The target is RNA 2',3'-cyclic phosphodiesterase from Fluviicoccus.

Target sequence: MPDLQSPPARKRFFLALPIPTPIRITLSHIQKPLQSIDLPVKWQTGKLMHLTLAFLGEMDETHVEPLTAILHQIGQATPRFHLELEALGAFPSYGHPRILWMGVQPSRELVRVQKALTAALATAGYVSEPQDYYPHITLGRCAHDLTRESKQRLQAALSKPAAMQGESRWEVDRIHLYESRTDEFGLHYTPLSGVMLNA

Starting binder sequence: MLSLEELEDLAEFLKEGDYKEFYKESKNFDEEDFLELIDFLEENGGEDDDINFVFELLGRVSVRPRHKEWLKYYYGEDFEN

Predicted structure:
């Protein structure tokens, strides 16, 4: 028999650090020279930039309150700390670039909060990611394999030190719970809740 | 190499948001496995947020040895114990 109602809209949740506006501006300055190479890359817009801590998968609104309670637990135990941009990278590699990203300087505080968050999620019965955590900020996604010429131009541009025009260091003061959704207008990240870290 | 059946199963798990089954089936994937899945999703109308999610996992396996070495450099061998 046909269903009496449509399936609910897909809602995917993830936990991430938002990127403050001065840092987004610095990242856009780094993107611009790469964009001028006319590569087949879907570039990340500033409002979509984030530093992921954990993926949660498909969920509905009933999870917002329990997840927010976990965030408050983590925030009470986590002093604010600083992060600093480090260097451009590509996954899997510069020789086979499929995603372009900006790294952050290693941070004990970031590793600690990410581990504490995933442990709290696991205790509450949420799914844990099996792969090791590696923090990065996605700058762009290659839509398909690059030609040899395009790869050479990209590698040449990435071999130059990134010009960090503007702020590259910031205080991490909050964690957000995001909803990810794709519709006719593209990809959207909507903050559903969050927590301020301890001052 | 992933079979067509494996790719179709993984794509369905992602479409339904069943990350538990997806992680169970992909826990031992290397770079090539995730690239095959990404190519399959791109060729078969996969959603952008699913493709982005698989790209994030590709990134984690691509830097795994560098991540471990970096942790040793900044936090010492005690971090691993």
């Amino acid at each position: 028999m046909p269903d009496l109602q449509s399936p609910p809209a897909r809602k995917r949740f993830f936990l991430a650090l938002p990127i403050p506006t001065p840092i987004r501006i610095t990242l856009s300055h780094i993107q611009k020279p790469l964009q001028s190479i006319d590569l087949p890359v879907k570039w990340q817009t500033g409002k979509l930039m984030h530093l992921t801590l954990a993926f949660l998968g498909e969920m509905d609104e009933t999870h917002v309150e329990p997840l927010t309670a976990i965030l408050h637990q983590i925030g009470q135990a986590t002093p604010r700390f600083h992060l600093e941009l480090e260097a451009l990278g590509a996954f899997p590699s510069y020789g086979h670039p499929r995603i372009l990203w900006m790294g952050v300087q290693p941070s004990r505080e970031l590793v600690r909060v990410q581990k504490a968050l995933t442990a709290a999620l696991a205790t509450a019965g949420y799914v844990s990611e099996p792969q090791d955590y590696y923090p990065h900020i996605t700058l762009g996604r290659c839509a398909h394999d690059l030609t040899r010429e395009s790869k050479q131009r990209l590698q040449a541009a990435l071999s130059k030190p990134a010009a960090m025009q503007g702020e590259s260091r910031w205080e991490v003061d909050r964690i957000h719970l995001y909803e990810s959704r794709t519709d006719e207008f593209g990809l959207h990240y909507t903050p559903l809740s969050g927590v301020m870290l301890n001052a | 190499m992933l079979s067509l059946e494996e790719l179709e199963d993984l794509a369905e798990f992602l479409k339904e948001g069943d990350y538990k089954e997806f992680y169970k089936e992909s826990k031992n994937f290397d770079e090539e496995d995730f690239l095959e899945l990404i190519d399959f999703l791109e060729e078969n109308g996969g959603e952008d947020d699913d493709i982005n999610f698989v790209f994030e996992l590709l990134g984690r396996v691509s830097v795994r040895p560098r991540h471990k070495e970096w942790l040793k450099y900044y936090y010492g061998e005690d971090f691993e114990n």

All structures and binding outcomes here are predictions, with no experimental measurement behind them.

The first variant of the binder is L35→S + R64→N. L35 rests against the target's P92 and R98, while R64 only grazes its Q131 and D132. Introducing the pair lowers predicted affinity, and the starting design remains the baseline. No reliable pose emerges; losing leucine's nonpolar contact is a plausible cause.

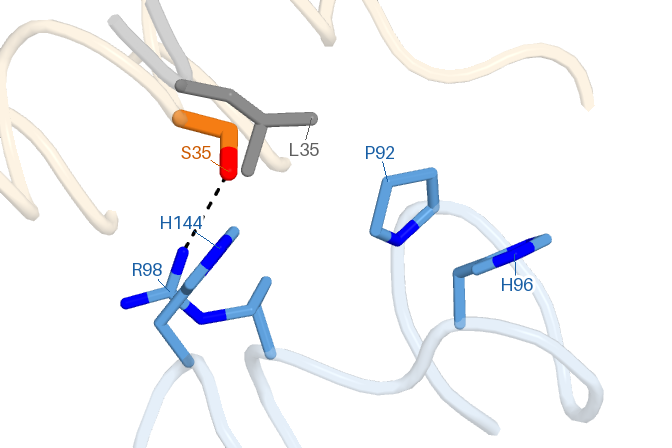
L35→S near the target's P92 and R98, with the old side chain gray, the new one orange and target residues blue. The close-ups each come from a single predicted structure, whose polar contacts are dashed; some don't hold up in repeat predictions, and the text doesn't count them.

D49→M + E56→D alters the binder's fourth helix. D49 lies loosely beside the target's R12 and S180, and E56 contacts the target's F55 and hydrogen bonds to its H136 and T138. The result is a large predicted gain, and both mutations enter the baseline. In a shifted pose, M49 packs against the target's R12, F14, F55, S180 and Y189, whereas D56 loses the hydrogen bonds and nears the target's like-charged E129. A flexible, nonpolar methionine fitting among aromatic rings is the likelier source of the gain.

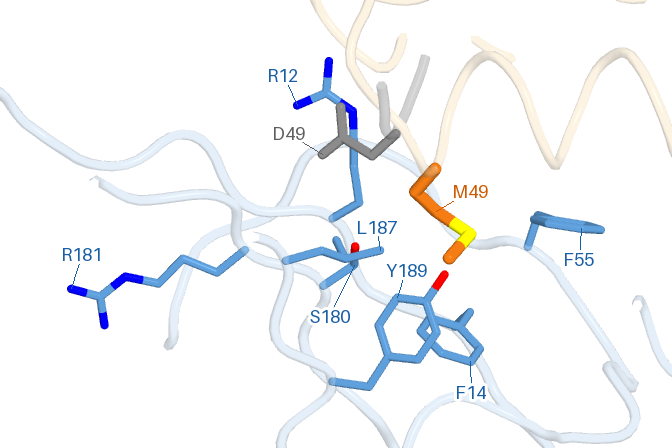
D49→M among the target's R12, F14, F55, S180 and Y189.

Y23→M + M49→D + R60→S replaces that methionine, a tyrosine lying on the target's V127, E129 and P130, and an arginine paired with its E129. This variant is predicted to bind much more weakly than the baseline. The pose moves, and the binder's M23 and S60 keep little contact. D49 forms a salt bridge with the target's R12, which apparently cannot offset the combined losses.

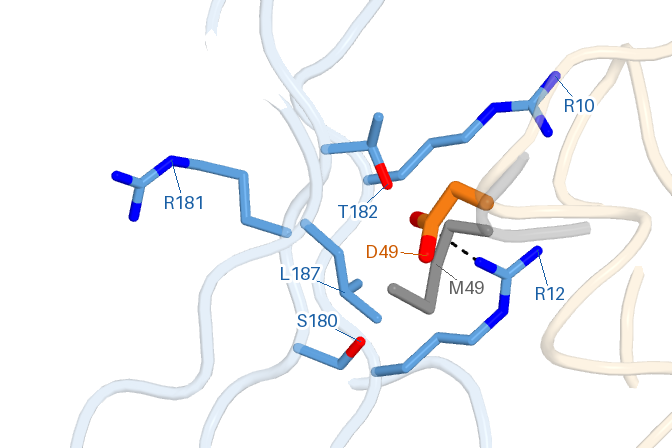
M49→D near the target's R12 and T182, with the old binder laid onto the new pose.

In E16→H + D39→I + F55→V, the binder's E16 hardly reaches the target, D39 pairs with the target's R98, and the binder's F55 lies against the target's R98, I99 and R141. Measured against the baseline, predicted affinity falls sharply. No dependable pose is found, perhaps because a salt bridge and a broad aromatic surface disappear together.

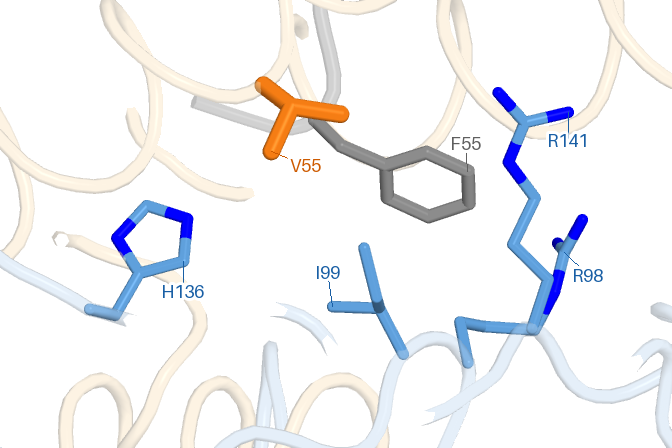
The binder's F55→V, laid onto the earlier pose, beside the target's R98, I99 and R141.

L35→Y + D39→V + F55→M changes the binder residues touching the target's R98, which also reach its P92, H144, I99 and R141. Relative to the baseline, the model strongly disfavors this complex. The binder's Y35 hydrogen bonds to the backbone of the target's H144 but leaves P92, V39 cannot form a salt bridge, and M55 keeps I99 and R141 but not R98. Nonpolar replacements seem a poor match for that arginine.

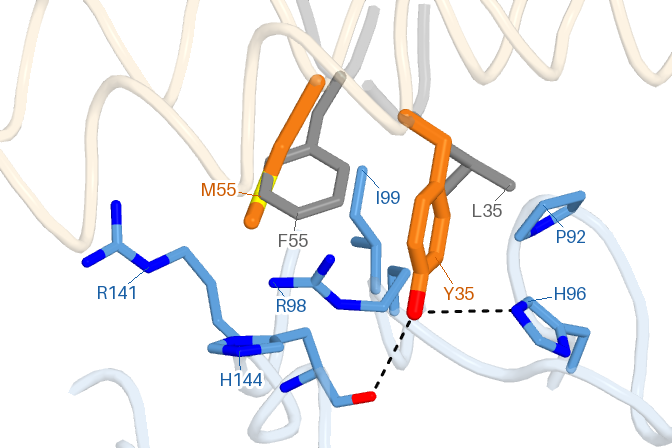
The binder's F55→M and L35→Y around the target's P92, R98, I99, R141 and H144.

Y19→W + E42→S + W70→Y spans separate patches. The binder's Y19 covers the target's F55, L56, G57 and V127, E42 pairs with the target's R98, and W70 meets its P106, V111 and P135. The predicted effect is lower affinity. In an altered pose, W19 moves to the target's E58, S42 loses the salt bridge, and Y70 trades the target's P106 for Y134. Any of these could contribute.

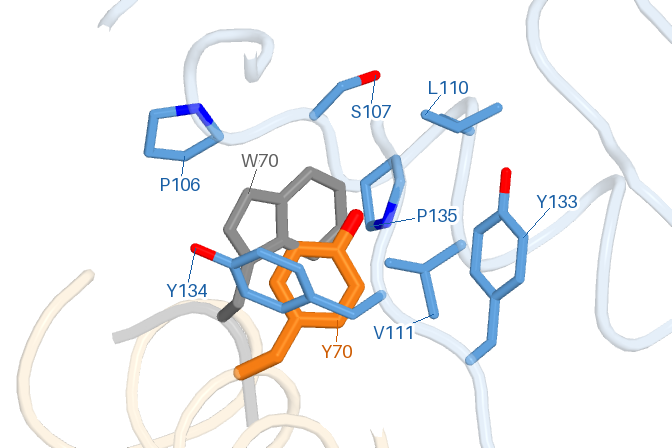
W70→Y beside the target's P106, V111, Y134 and P135.

E43→K + S62→V + Y75→D involves lighter contacts: the binder's E43 and Y75 brush the target's H144 and K115, and S62 sits on its P92. Introducing these mutations leaves predicted affinity about the same, and they are not kept. V62 adds contact with the target's F91, while K43 and D75 have no stable partner, suggesting tolerance at the edge of the interface.

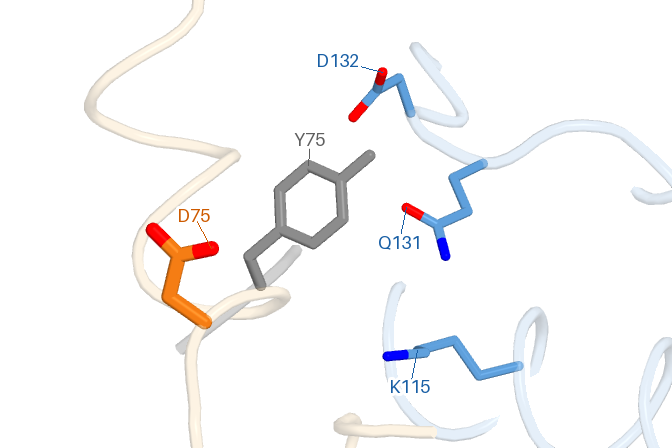
Y75→D near the target's K115, Q131 and D132.

E31→D + F55→N shortens a binder glutamate lying on the target's P92 and replaces the ring against its R98, I99 and R141. A large loss is predicted, with no trustworthy pose. Small, polar asparagine probably cannot cover isoleucine and the arginine stems as phenylalanine does, although E31→D may share responsibility.

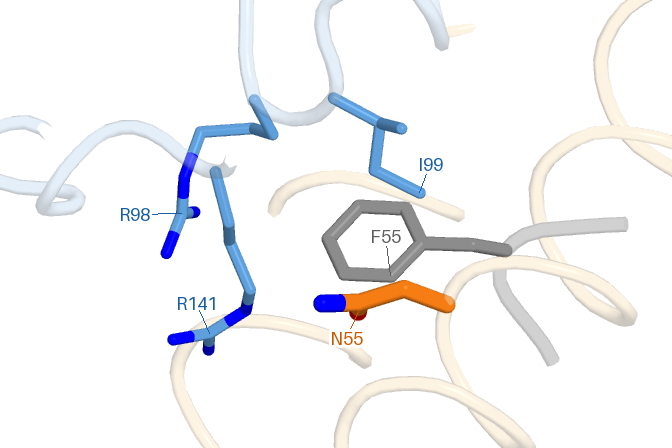
The binder's F55→N beside the target's R98, I99 and R141.

D56→G + S62→T changes binder residues resting on the target's F55 and P92, respectively. The variant is expected to bind far more weakly than the baseline. T62 still meets P92, but G56 makes no lasting contact. Since valine was tolerated at position 62 in another combination, glycine is the likelier culprit, removing a contact and possibly loosening the helix.

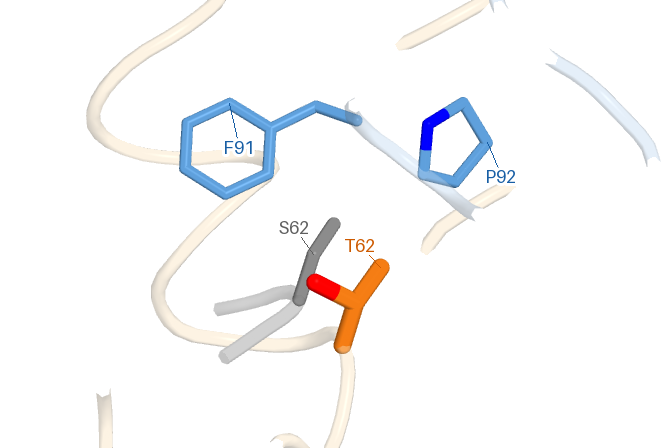
S62→T next to the target's F91 and P92.

Y19→A + G59→A removes the binder's ring from the target's F55, L56, G57 and V127 and enlarges a glycine that just reaches its F91. Against the baseline, computed affinity drops steeply, and the pose is unresolved. Alanine cannot span the tyrosine's surface, though crowding at position 59 is also possible.

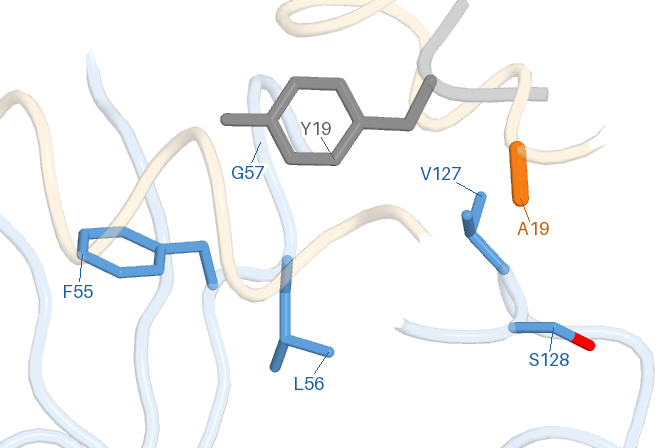
Y19→A, laid onto the earlier pose, near the target's F55, L56, G57 and V127.

In E47→K + F53→Y, the binder's E47 forms a salt bridge with the target's R10 and touches R12, while F53 leans on the target's F55. These mutations appear to strongly disfavor the modelled complex. Y53 retains its contact, but K47 scarcely meets R12. Placing a positive charge beside arginines is the probable cost.

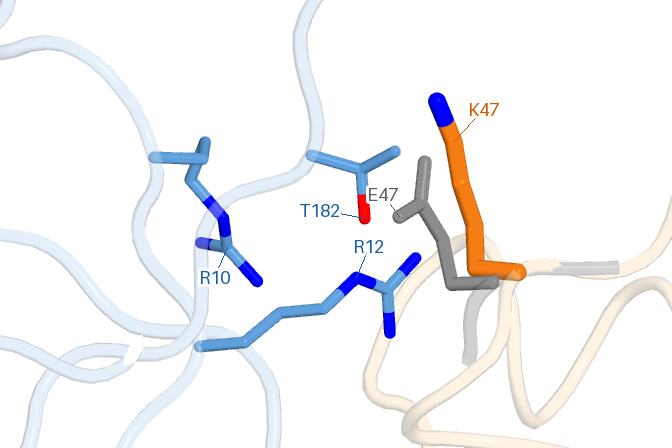
E47→K near the target's R10, R12 and T182.

L35→K + I51→G + Y74→H replaces binder side chains packed against the target's P92 and R98, its R141, and its V111, respectively. Predicted affinity falls greatly, and no convincing pose remains. Each mutation reduces hydrophobic character, and lysine would bring like charge toward R98, so the causes cannot be separated.

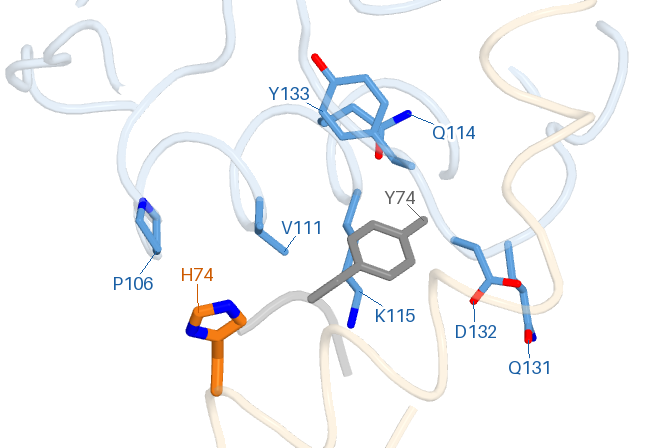
Y74→H, laid onto the earlier pose, near the target's P106, V111 and K115.

K15→D + D48→E + V63→A comes next. The binder's K15 sits by the target's like-charged R10, D48 pairs with its K42 and R141, and V63 contacts its F91 and Y134. Introducing these mutations raises predicted affinity, and all join the baseline. D15 forms a salt bridge with R10 and a backbone hydrogen bond to the target's R12, E48 keeps the salt bridges, and A63 retains only Y134. Relief of charge repulsion is a reasonable explanation, though it is not isolated.

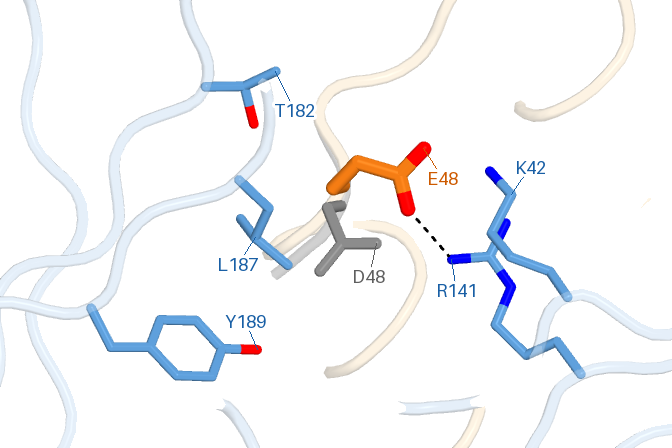
D48→E beside the target's K42 and R141.

D15→N + N52→F neutralizes the binder's new partner for the target's R10 and replaces an asparagine hydrogen bonded to its Y189. The prediction is parity, so the baseline stands. N15 still hydrogen bonds to R10 and R12, and F52 packs on the target's I99. Either a neutral polar residue suffices at position 15, or the added packing compensates.

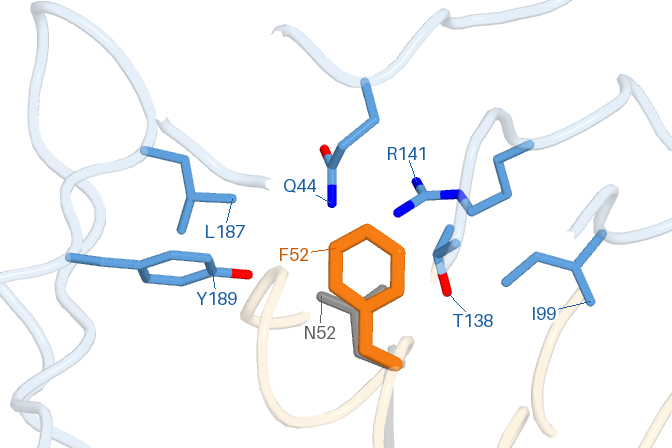
N52→F near the target's I99, R141 and Y189.

Y19→K + E47→D + E48→K alters the binder's tyrosine on the target's F55, L56 and G57, a glutamate hydrogen bonded to its T182, and the partner of its K42 and R141. This variant is a much weaker predicted binder than the baseline. K19 bonds to the target backbone and D47 pairs with the target's R12, but K48 loses the salt bridges, and backbone bonds from the binder's L14, D15 and G17 vanish. Charge reversal and loss of the ring probably both matter.

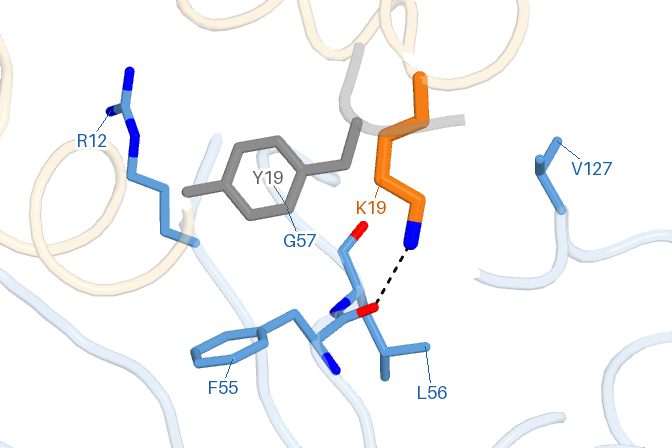
Y19→K beside the target's F55, L56 and G57.

The best design carries K15→D + D48→E + D49→M + E56→D + V63→A. It has a confidently modelled interface and is predicted to bind far better than the starting design.

Final binder sequence: MLSLEELEDLAEFLDEGDYKEFYKESKNFDEEDFLELIDFLEENGGEEMDINFVFDLLGRVSARPRHKEWLKYYYGEDFEN

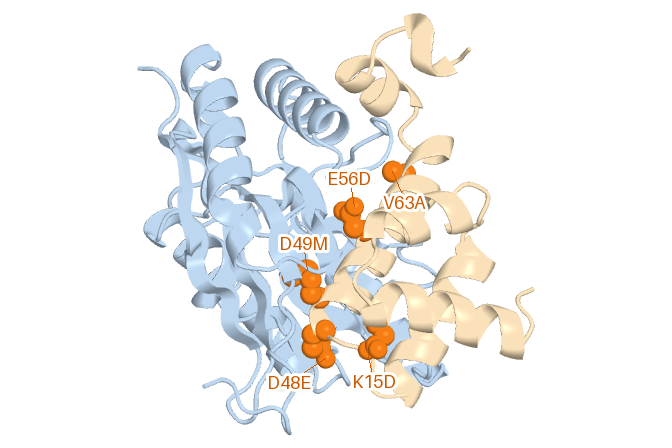
The final complex, with the target pale blue, the binder pale orange and side chains differing from the start as orange spheres.

The predictions favor a binder that combines nonpolar packing with acidic partners for this target's basic residues, although no mutation was examined alone. The packing comes from methionine at binder position 49 against the target's F14, F55 and Y189, tyrosine at 19 over its F55 to G57, phenylalanine at 55 against its R98, I99 and R141, and leucine at 35 on its P92. Acidic residues suit binder positions 39 and 42 near the target's R98, position 48 near its K42 and R141, and position 47 near its R10 and R12. Position 15, facing the target's R10, appears to accept aspartate or asparagine, and binder positions 43, 52 and 75 seem permissive. The predictions argue against lysine facing the basic patches, smaller or more polar replacements at the main packing positions, and glycine at 51 or 56 in the binder's fourth helix.